The target was a DUF433 domain-containing protein from the Terrabacteria group.

Target sequence: MEFTGLRKSDDRAFPEITYVRGASGELVPVLRGTRLRVQTVVIAAHKWGFSPNQIATEYDLSEAQVNDVFAFYAAHSQEIDASIAAERIIEAANL

Starting nanobody, numbered sequentially along the chain: QVQLQESGGGLVQAGGSLRLSCAASGNISEYDIRGWYRQAPGKEREFVAAILWKGFTSYADSVKGRFTISRDNAKNTVYLQMNSLKPEDTAVYYCASDEGKYWGQGTQVTVSS

Structure prediction before any mutation:
């Protein structure tokens, strides 16, 4: 059902980013054609300090693909930051 | 599911060295970012070092040149070599995996003056 345009629909400005269902059933943005989540790249860059070039080499991405992920994050930062925070809450509860 | 076990902590005099290990059990993805954080009493947990699967590294400014992170992917183990230790390095050191989703129980490092 492709259905719902509010399923955290693809943003046409970012054709290389699409939403897929994660293990818990929620929709998460990934780089199209991969299993690499936008939040993985964001965490690597912003929390852990890796450069875009290191990220591109690490995940076998083009510079353009990495730039697309960061541009998507800049436009959707509240969504991505909330997803990151939600995972940390679940992790803490499992201690 | 992933479990992390830190080891190698202890008491050491200032200027000394310790090597921490973080062994992982379970299915570790090639997307795994393994890293070390530390927490001193009364402070928030702070980033120390991280390593990507292919071996790229990142360090907090306070430890650059003194600490070295490495990994052995065949053993699913990450190491932190800590040289020229200072009393300010005293903390519980935590290993984290999978974007911070998994954490170990921590290992105490105490550096005496």
């Amino acid at each position: 059902m492709e259905f719902t345009g509010l399923r955290k629909s693809d943003d046409r400005a970012f054709p290389e980013i699409t939403y897929v269902r994660g293990a818990s059933g929620e929709l998460v943005p990934v780089l199209r054609g991969t299993r690499l989540r936008v939040q993985t790249v964001v965490i690597a860059a912003h929390k852990w300090g890796f450069s875009p070039n290191q990220i591109a080499t690490e995940y076998d991405l083009s510079e353009a693909q990495v730039n697309d992920v960061f541009a998507f994050y800049a436009a959707h930062s509240q969504e991505i930051d909330a997803s990151i925070a939600a995972e940390r809450i679940i992790e803490a509860a499992n201690l | 599911q992933v479990q992390l076990q830190e080891s190698g902590g202890g008491l050491v005099q200032a200027g000394g060295s310790l090597r921490l290990s973080c062994a992982a059990s379970g299915n570790i993805s090639e997307y795994d970012i393994r890293g070390w954080y530390r927490q001193a009493p009364g402070k928030e947990r702070e980033f120390v070092a991280a390593i990507l699967w292919k071996g790229f590294t990142s360090y907090a400014d306070s430890v650059k040149g003194r600490f070295t992170i490495s990994r052995d992917n065949a053993k699913n183990t990450v190491y932190l070599q800590m040289n020229s230790l200072k009393p300010e390095d005293t903390a519980v050191y935590y290993c984290a995996s999978d974007e911070g989703k998994y954490w170990g129980q921590g290992t105490q490092v105490t550096v005496s003056s």

All structures and binding outcomes here were computed rather than measured.

## Asparagine at position 52

If tested, L52N was expected to come out far behind the starting nanobody. Leu52, in CDR2, had rested against the target's Phe50 and Glu58, but with asparagine the complex could not be modelled reliably. An amide may be a poor substitute for that nonpolar contact, though the uncertain structure left the cause open. The starting design remained the incumbent.

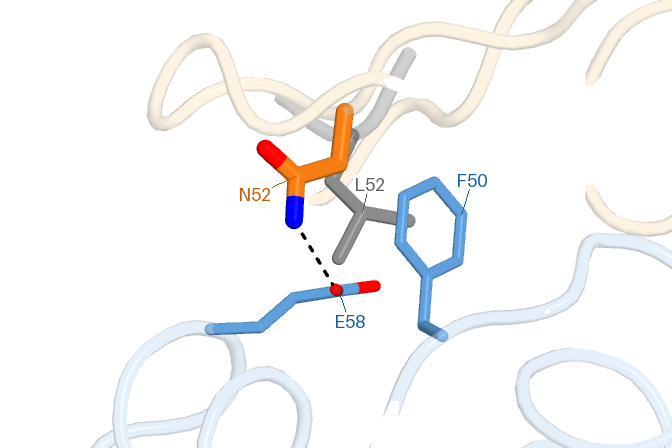
L52N beside the target's Phe50 and Glu58, with the old side chain in gray, the new one in orange and target residues in blue. Throughout, dashed lines are the polar contacts of just the one model drawn; a bond that most other predictions lack is treated as absent in the text.

## Glycine at position 58

S58G was predicted to make the nanobody a looser partner. Ser58, in CDR2, had hydrogen-bonded to the backbone of target Trp48 and touched target Phe50. Glycine only grazed Phe50, and the binder's Lys54 also lost its hydrogen bond to the target's Glu58 backbone. The position seemed to need a side chain, and serine stayed.

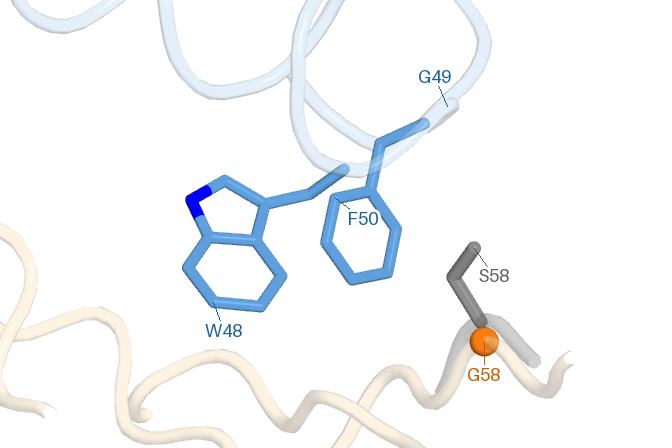
S58G with the target's Trp48, Gly49 and Phe50.

## Serine at 50, arginine at 101

Following A50S and K101R, predicted binding was essentially unaltered. In CDR2, Ser50 preserved alanine's contacts with target Trp48 and Phe50 and added a hydrogen bond to the Trp48 backbone. In CDR3, Arg101 reached target Glu91, whereas lysine had lacked a steady partner. The extra contacts brought no net benefit, and neither substitution was kept.

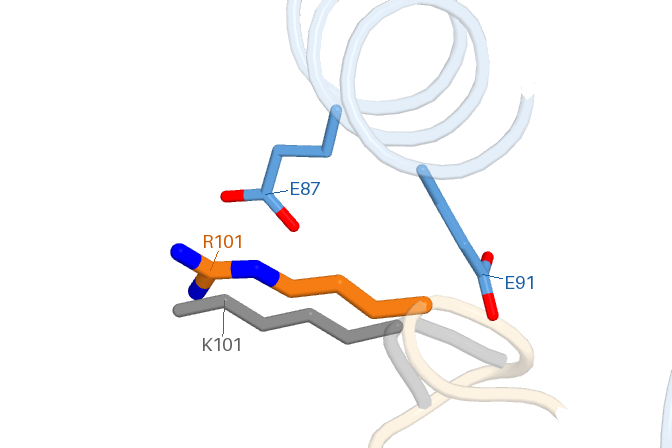
K101R with the target's Glu87 and Glu91.

## Threonine at position 52

The L52T variant was predicted to bind better, and it became the incumbent. Threonine still touched the target's Phe50 and Glu58, but now also hydrogen-bonded to Glu58. Its methyl and hydroxyl groups plausibly suited a spot between an aromatic ring and an acid. Elsewhere, binder Ile33 gained contact with target Phe50, while binder Tyr31 lost touch with target Arg35.

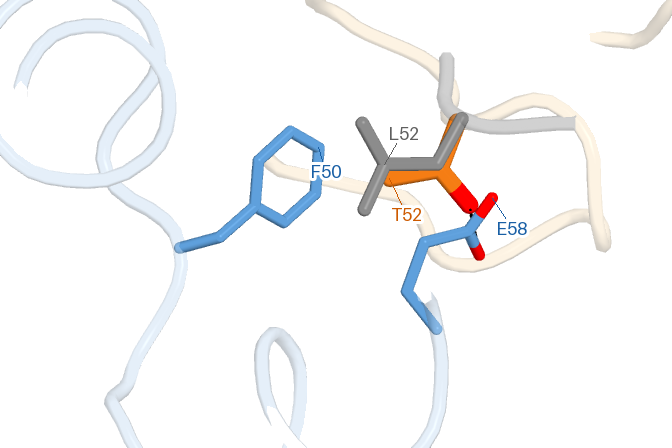
L52T with the target's Phe50 and Glu58.

## Asparagine at position 102

With Y102N, computed affinity roughly matched the incumbent's. Tyr102, in CDR3, had leaned on target Glu91, which the shorter asparagine only brushed. The binder's Glu99 also lost its salt bridge to target Arg37 and its contact with Ile43. These contacts appeared dispensable here, but with nothing gained, tyrosine stayed.

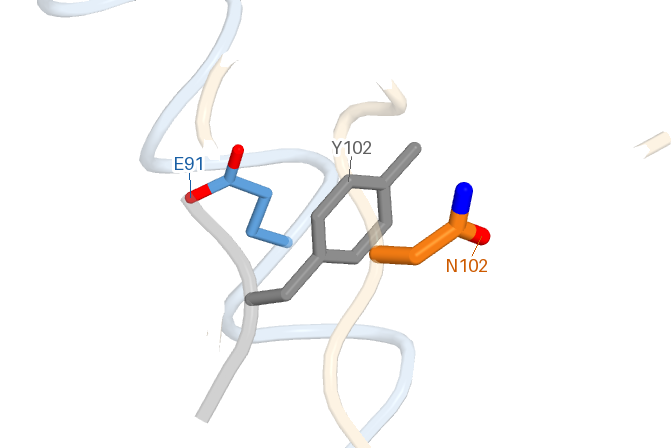
Y102N with the target's Glu91.

## Valine at position 52

In a test, T52V would be expected to fall far behind the incumbent. Valine has nearly threonine's shape, with a methyl replacing the hydroxyl. It still touched target Phe50 and Glu58, but the hydrogen bond to Glu58 was gone. That pointed to the hydroxyl as threonine's advantage, although the original leucine had managed without one, perhaps through its longer reach. Threonine was retained.

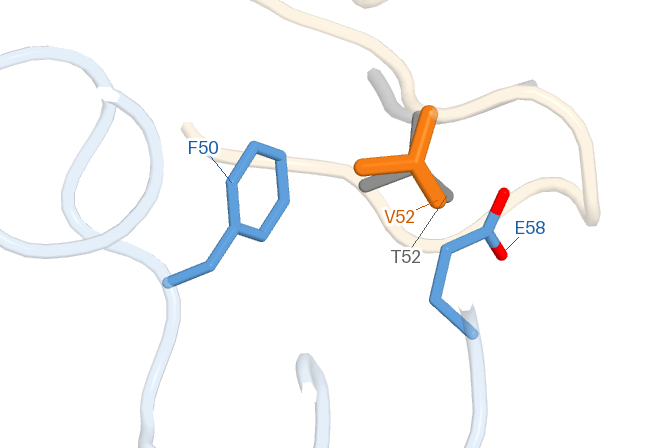
T52V with the target's Phe50 and Glu58.

## Aspartate at position 102

Y102D left the nanobody about as tight a partner in the prediction. Aspartate gave up tyrosine's contact with target Glu91 and merely skimmed Ile90. Binder Glu99 again let go of target Arg37 and Ile43, while binder Asp98 gained packing and a hydrogen bond with target Trp48. These changes may have cancelled out, and the incumbent stood.

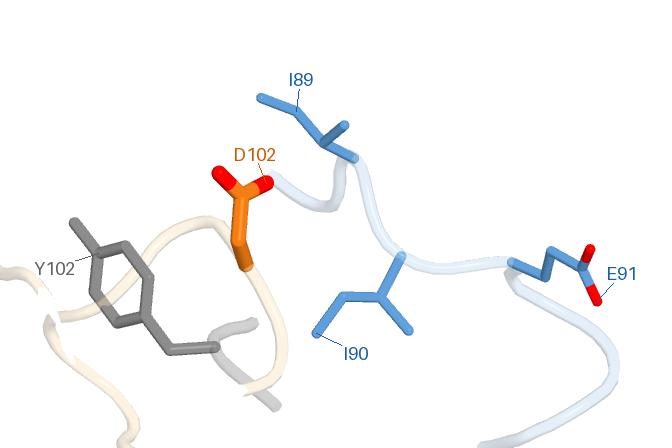
Y102D with the target's Ile89, Ile90 and Glu91.

## Phenylalanine at 50, tryptophan at 100

After A50F and G100W, modelled binding was reduced, and both were dropped. The new phenylalanine met the same target residues as alanine, Trp48 and Phe50. In CDR3, Gly100 had lain just within reach of target Lys47, Trp48 and Arg88, yet tryptophan found no lasting contact. Binder Tyr37 lost its packing against target Lys47 and Trp48, and binder Ile33 left target Ala44. Added bulk may have disturbed the fit, though either ring could have been responsible.

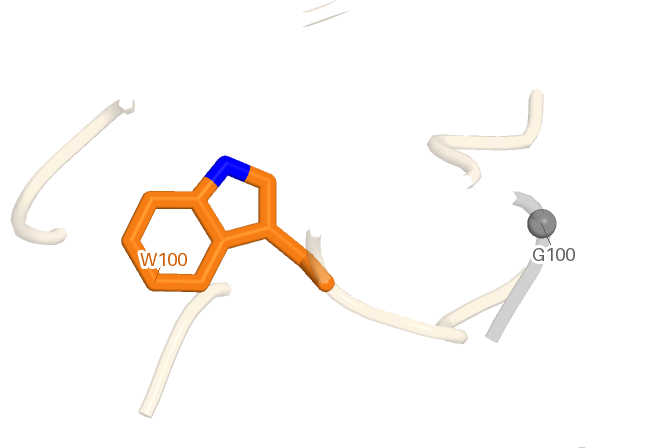
G100W, with the old binder laid onto the new pose and no target residue close enough to draw.

## Isoleucine at 58, leucine at 100

The variant carrying S58I and G100L was predicted to bind better and took over as the incumbent. Ile58 gave up serine's hydrogen bond to the target's Trp48 backbone and settled against Gly49 and Phe50. Leu100 turned glycine's glancing approach into real packing against target Lys47 and Trp48. Binder Glu99 also gained a hydrogen bond to target Gln39, while binder Tyr37 lost its packing with Lys47. Aliphatic side chains plausibly suited this aromatic patch, but the credit could not be divided between them.

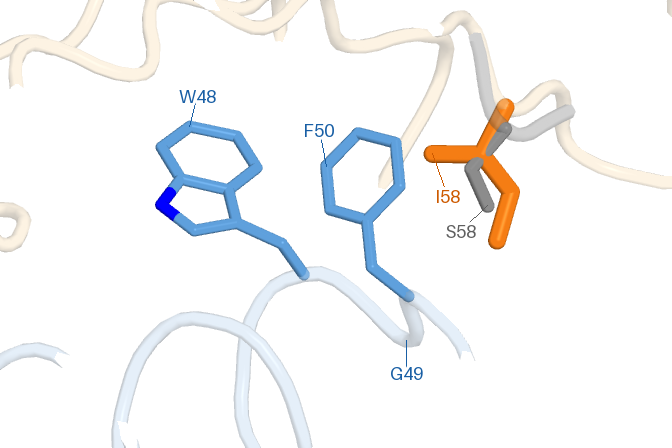
S58I with the target's Trp48, Gly49 and Phe50.

## Leucine at position 33

With I33L, predicted affinity decreased. Ile33, in CDR1, had bridged the target's Ala44, Trp48 and Phe50, whereas leucine reached only Trp48. Since these residues are isomers, shape probably mattered more than hydrophobicity alone. Isoleucine stayed.

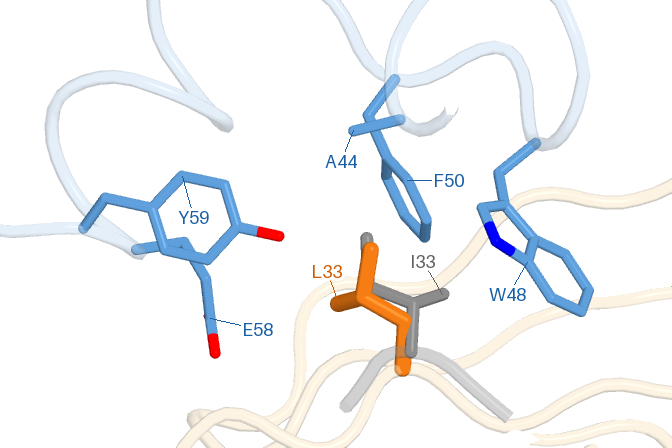
I33L with the target's Ala44, Trp48, Phe50, Glu58 and Tyr59.

## Arginine at position 31

If tested, Y31R was expected to finish about level with the incumbent. Tyr31, in CDR1, had nestled against target Leu36 and Tyr59. Arginine instead formed a salt bridge with target Asp60 and a hydrogen bond to the Glu58 backbone, while binder Lys54 and Phe56 each lost an interaction with Glu58. It looked like an even trade of packing for polar contacts, and it was not adopted.

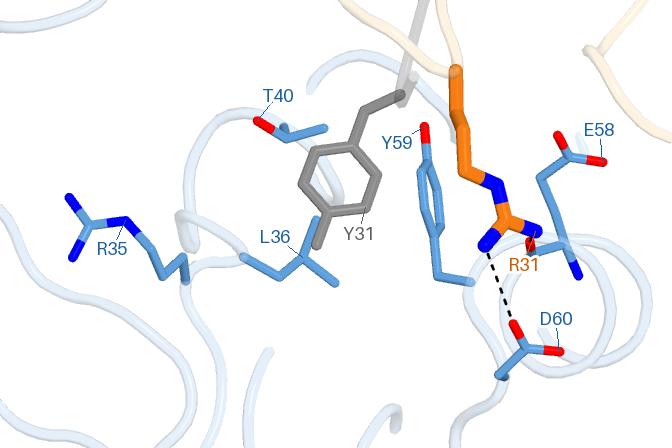
Y31R with target residues including Leu36, Glu58, Tyr59 and Asp60.

## Valine at position 58

I58V was predicted to leave the nanobody a largely unchanged partner. The shorter valine lost isoleucine's contact with target Gly49 but held on to Phe50, suggesting that the aromatic ring was the more important neighbour. The incumbent kept Ile58.

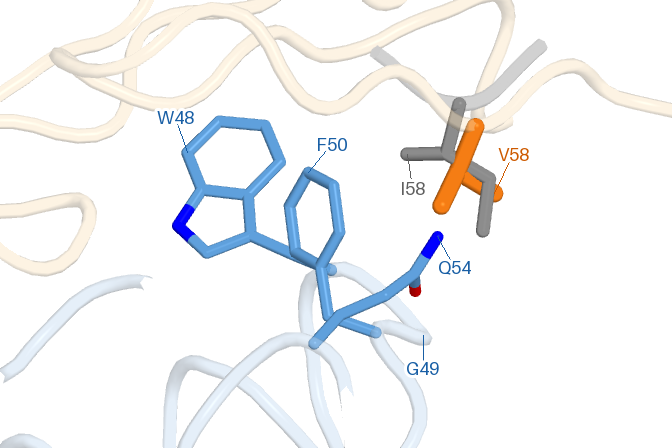
I58V with the target's Trp48, Gly49, Phe50 and Gln54.

## Valine at position 33

Following I33V, computed binding was weaker. Like leucine, valine kept target Trp48 but lost Ala44 and Phe50. The binder's Tyr37 and Ala50 also lost packing against Trp48 and Phe50, respectively, and gains such as a salt bridge from binder Asp98 to target Lys47 did not compensate. The site seemed to need both the length and the branching of isoleucine, which was retained.

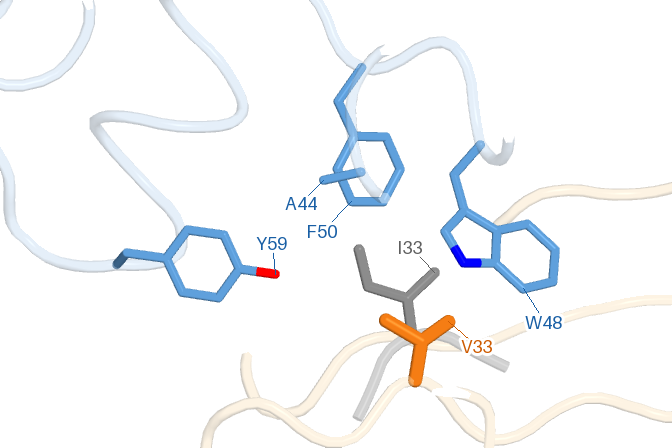
I33V with the target's Ala44, Trp48, Phe50 and Tyr59.

## Isoleucine at position 53

The W53I variant bound better in the prediction and became the incumbent. This CDR2 residue hydrogen-bonded to target Glu58 through its backbone both before and after, so its own contacts did not explain the gain. Binder Tyr31 regained target Arg35 and made a backbone hydrogen bond to Tyr59, while binder Lys54 lost its bond to the Glu58 backbone. Removing the large ring may have let the neighbouring loops settle differently.

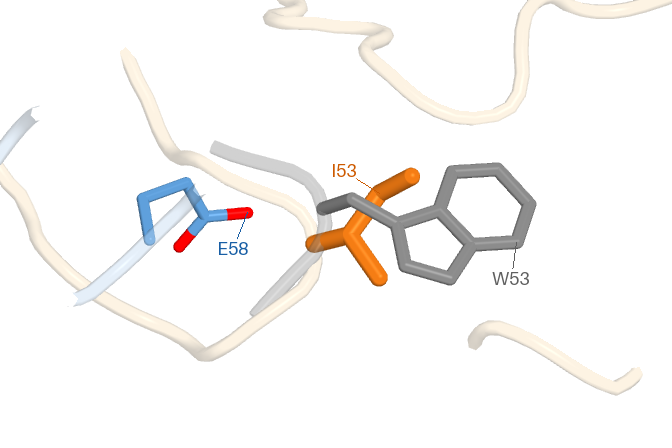
W53I with the target's Glu58.

## Arginine at position 102

With Y102R, modelled affinity fell below the incumbent's. Arginine left tyrosine's partner, target Glu91, and only brushed Asn94. Binder Asp98 and Trp103 gained contacts, but binder Glu99 lost its hydrogen bond to target Gln39 and its packing with Thr40, and binder Tyr31 lost its bond to Tyr59. Since asparagine and aspartate had been tolerated earlier, this wider rearrangement seemed a likelier cause than the missing ring. Tyrosine stayed.

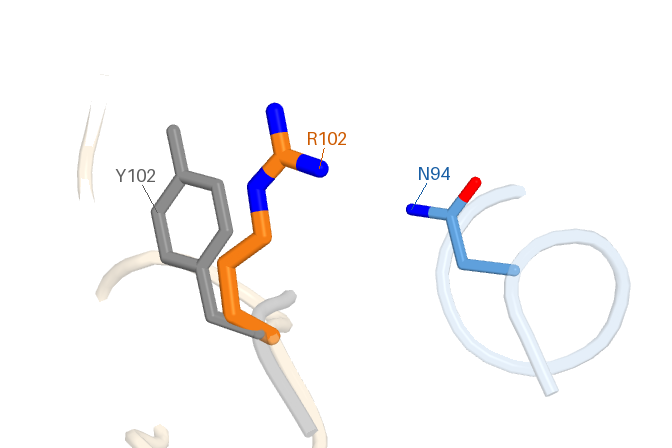
Y102R with the target's Asn94, the old binder laid onto the new pose.

## Asparagine at 50, isoleucine at 52

Tested together, A50N and T52I would be expected to trail the incumbent by a wide margin. Asn50 kept target Trp48 but lost Phe50, and Ile52 touched Phe50 and Glu58 without threonine's hydrogen bond. The binder shifted, breaking the salt bridge between its Glu30 and target Arg35 and loosening its hold on the aromatic patch. The missing hydroxyl echoed T52V, though Asn50 may have contributed. Both were discarded.

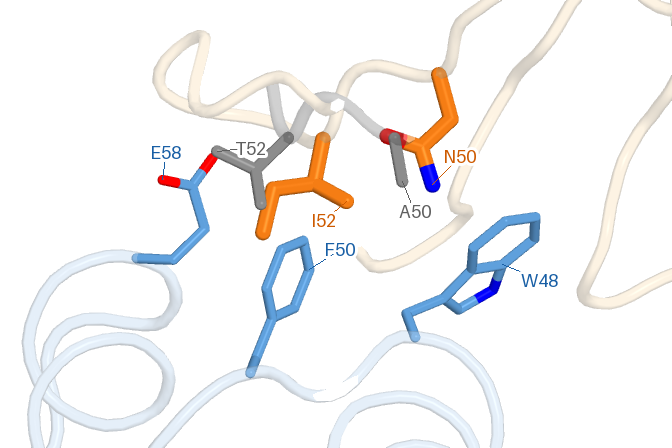
T52I and A50N with the target's Trp48, Phe50 and Glu58.

## Leucine at 35, phenylalanine at 50

G35L and A50F together were predicted to make a far looser partner, and neither was kept. Gly35, in CDR1, had just grazed target Trp48, while leucine made no steady contact. The phenylalanine touched Trp48 but lost alanine's contact with target Phe50. The nanobody moved, picking up target Leu95 while losing interactions with Arg35, Ala44 and Tyr59. Crowding near Trp48 was a plausible cause, though neither substitution was tried alone.

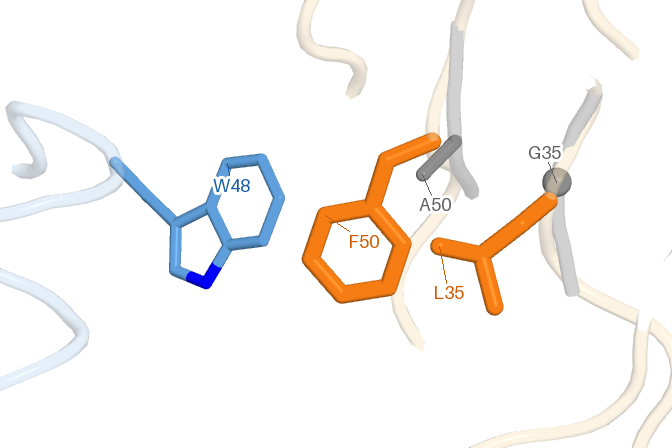
A50F and G35L with the target's Trp48, the old binder laid onto the new pose.

## Phenylalanine at 31, histidine at 56

After Y31F and F56H, predicted binding was much the same. Phe31 preserved tyrosine's contacts with target Arg35, Leu36 and Tyr59, suggesting that the hydroxyl contributed little. In CDR2, His56 kept phenylalanine's packing against target Phe50, Gln54, Thr57 and Glu58 and added hydrogen bonds to the last two. Those bonds may only have repaid the cost of taking a polar ring out of water. The incumbent stood.

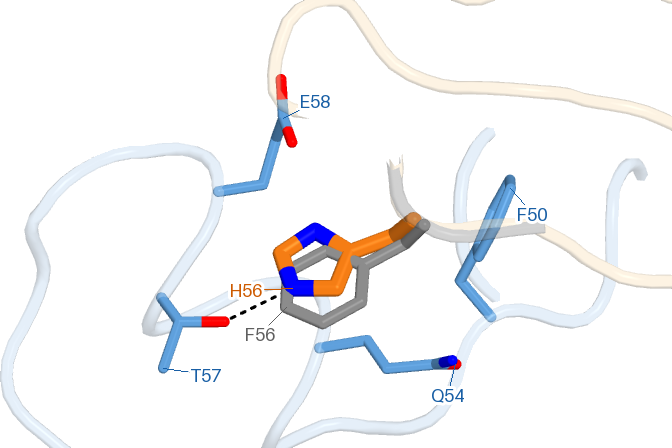
F56H with the target's Phe50, Gln54, Thr57 and Glu58.

## What the target wanted

The best design carried L52T, W53I, S58I and G100L. It was predicted to bind far better than the starting nanobody, with a confidently modelled interface.

Final sequence: QVQLQESGGGLVQAGGSLRLSCAASGNISEYDIRGWYRQAPGKEREFVAAITIKGFTIYADSVKGRFTISRDNAKNTVYLQMNSLKPEDTAVYYCASDELKYWGQGTQVTVSS

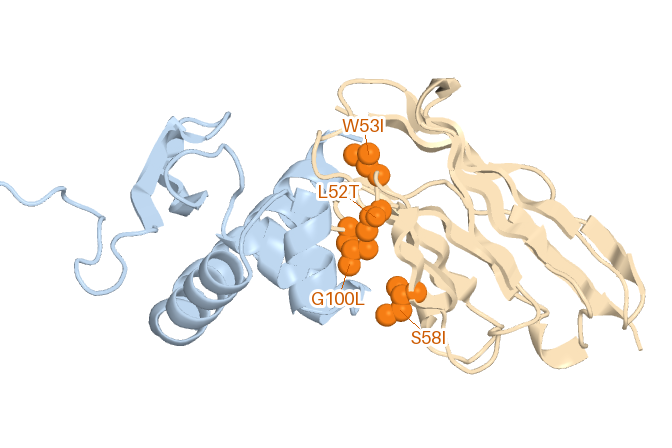
The final complex, with the target in pale blue, the binder in pale orange and the side chains that differ from the start as orange spheres.

The predictions favored a close nonpolar fit around the target's Trp48 and Phe50. On the binder, that meant isoleucine specifically at 33, a small residue at 50, isoleucine or valine at 58, and leucine at 100, which was adopted together with Ile58. Framework residues Tyr37 and Phe47 completed the cover over Trp48.

Around the target's Glu58, the predictions favored threonine at binder position 52, offering both packing and a hydrogen bond, and isoleucine over tryptophan at 53. A ring at 56, either phenylalanine or histidine, lay along the same stretch. The binder's Glu30, Lys54, Glu99 and Lys101 formed salt bridges with target Arg35, Asp60, Arg37 and Glu87, although extra polar contacts did not reliably help. Positions 31 and 102 accepted several chemistries.

The predictions argued against asparagine or valine at 52, leucine or valine at 33, glycine at 58 and arginine at 102. Larger residues at 35 and 50, tryptophan at 100 and isoleucine at 52 also warranted caution, though each appeared only in paired substitutions.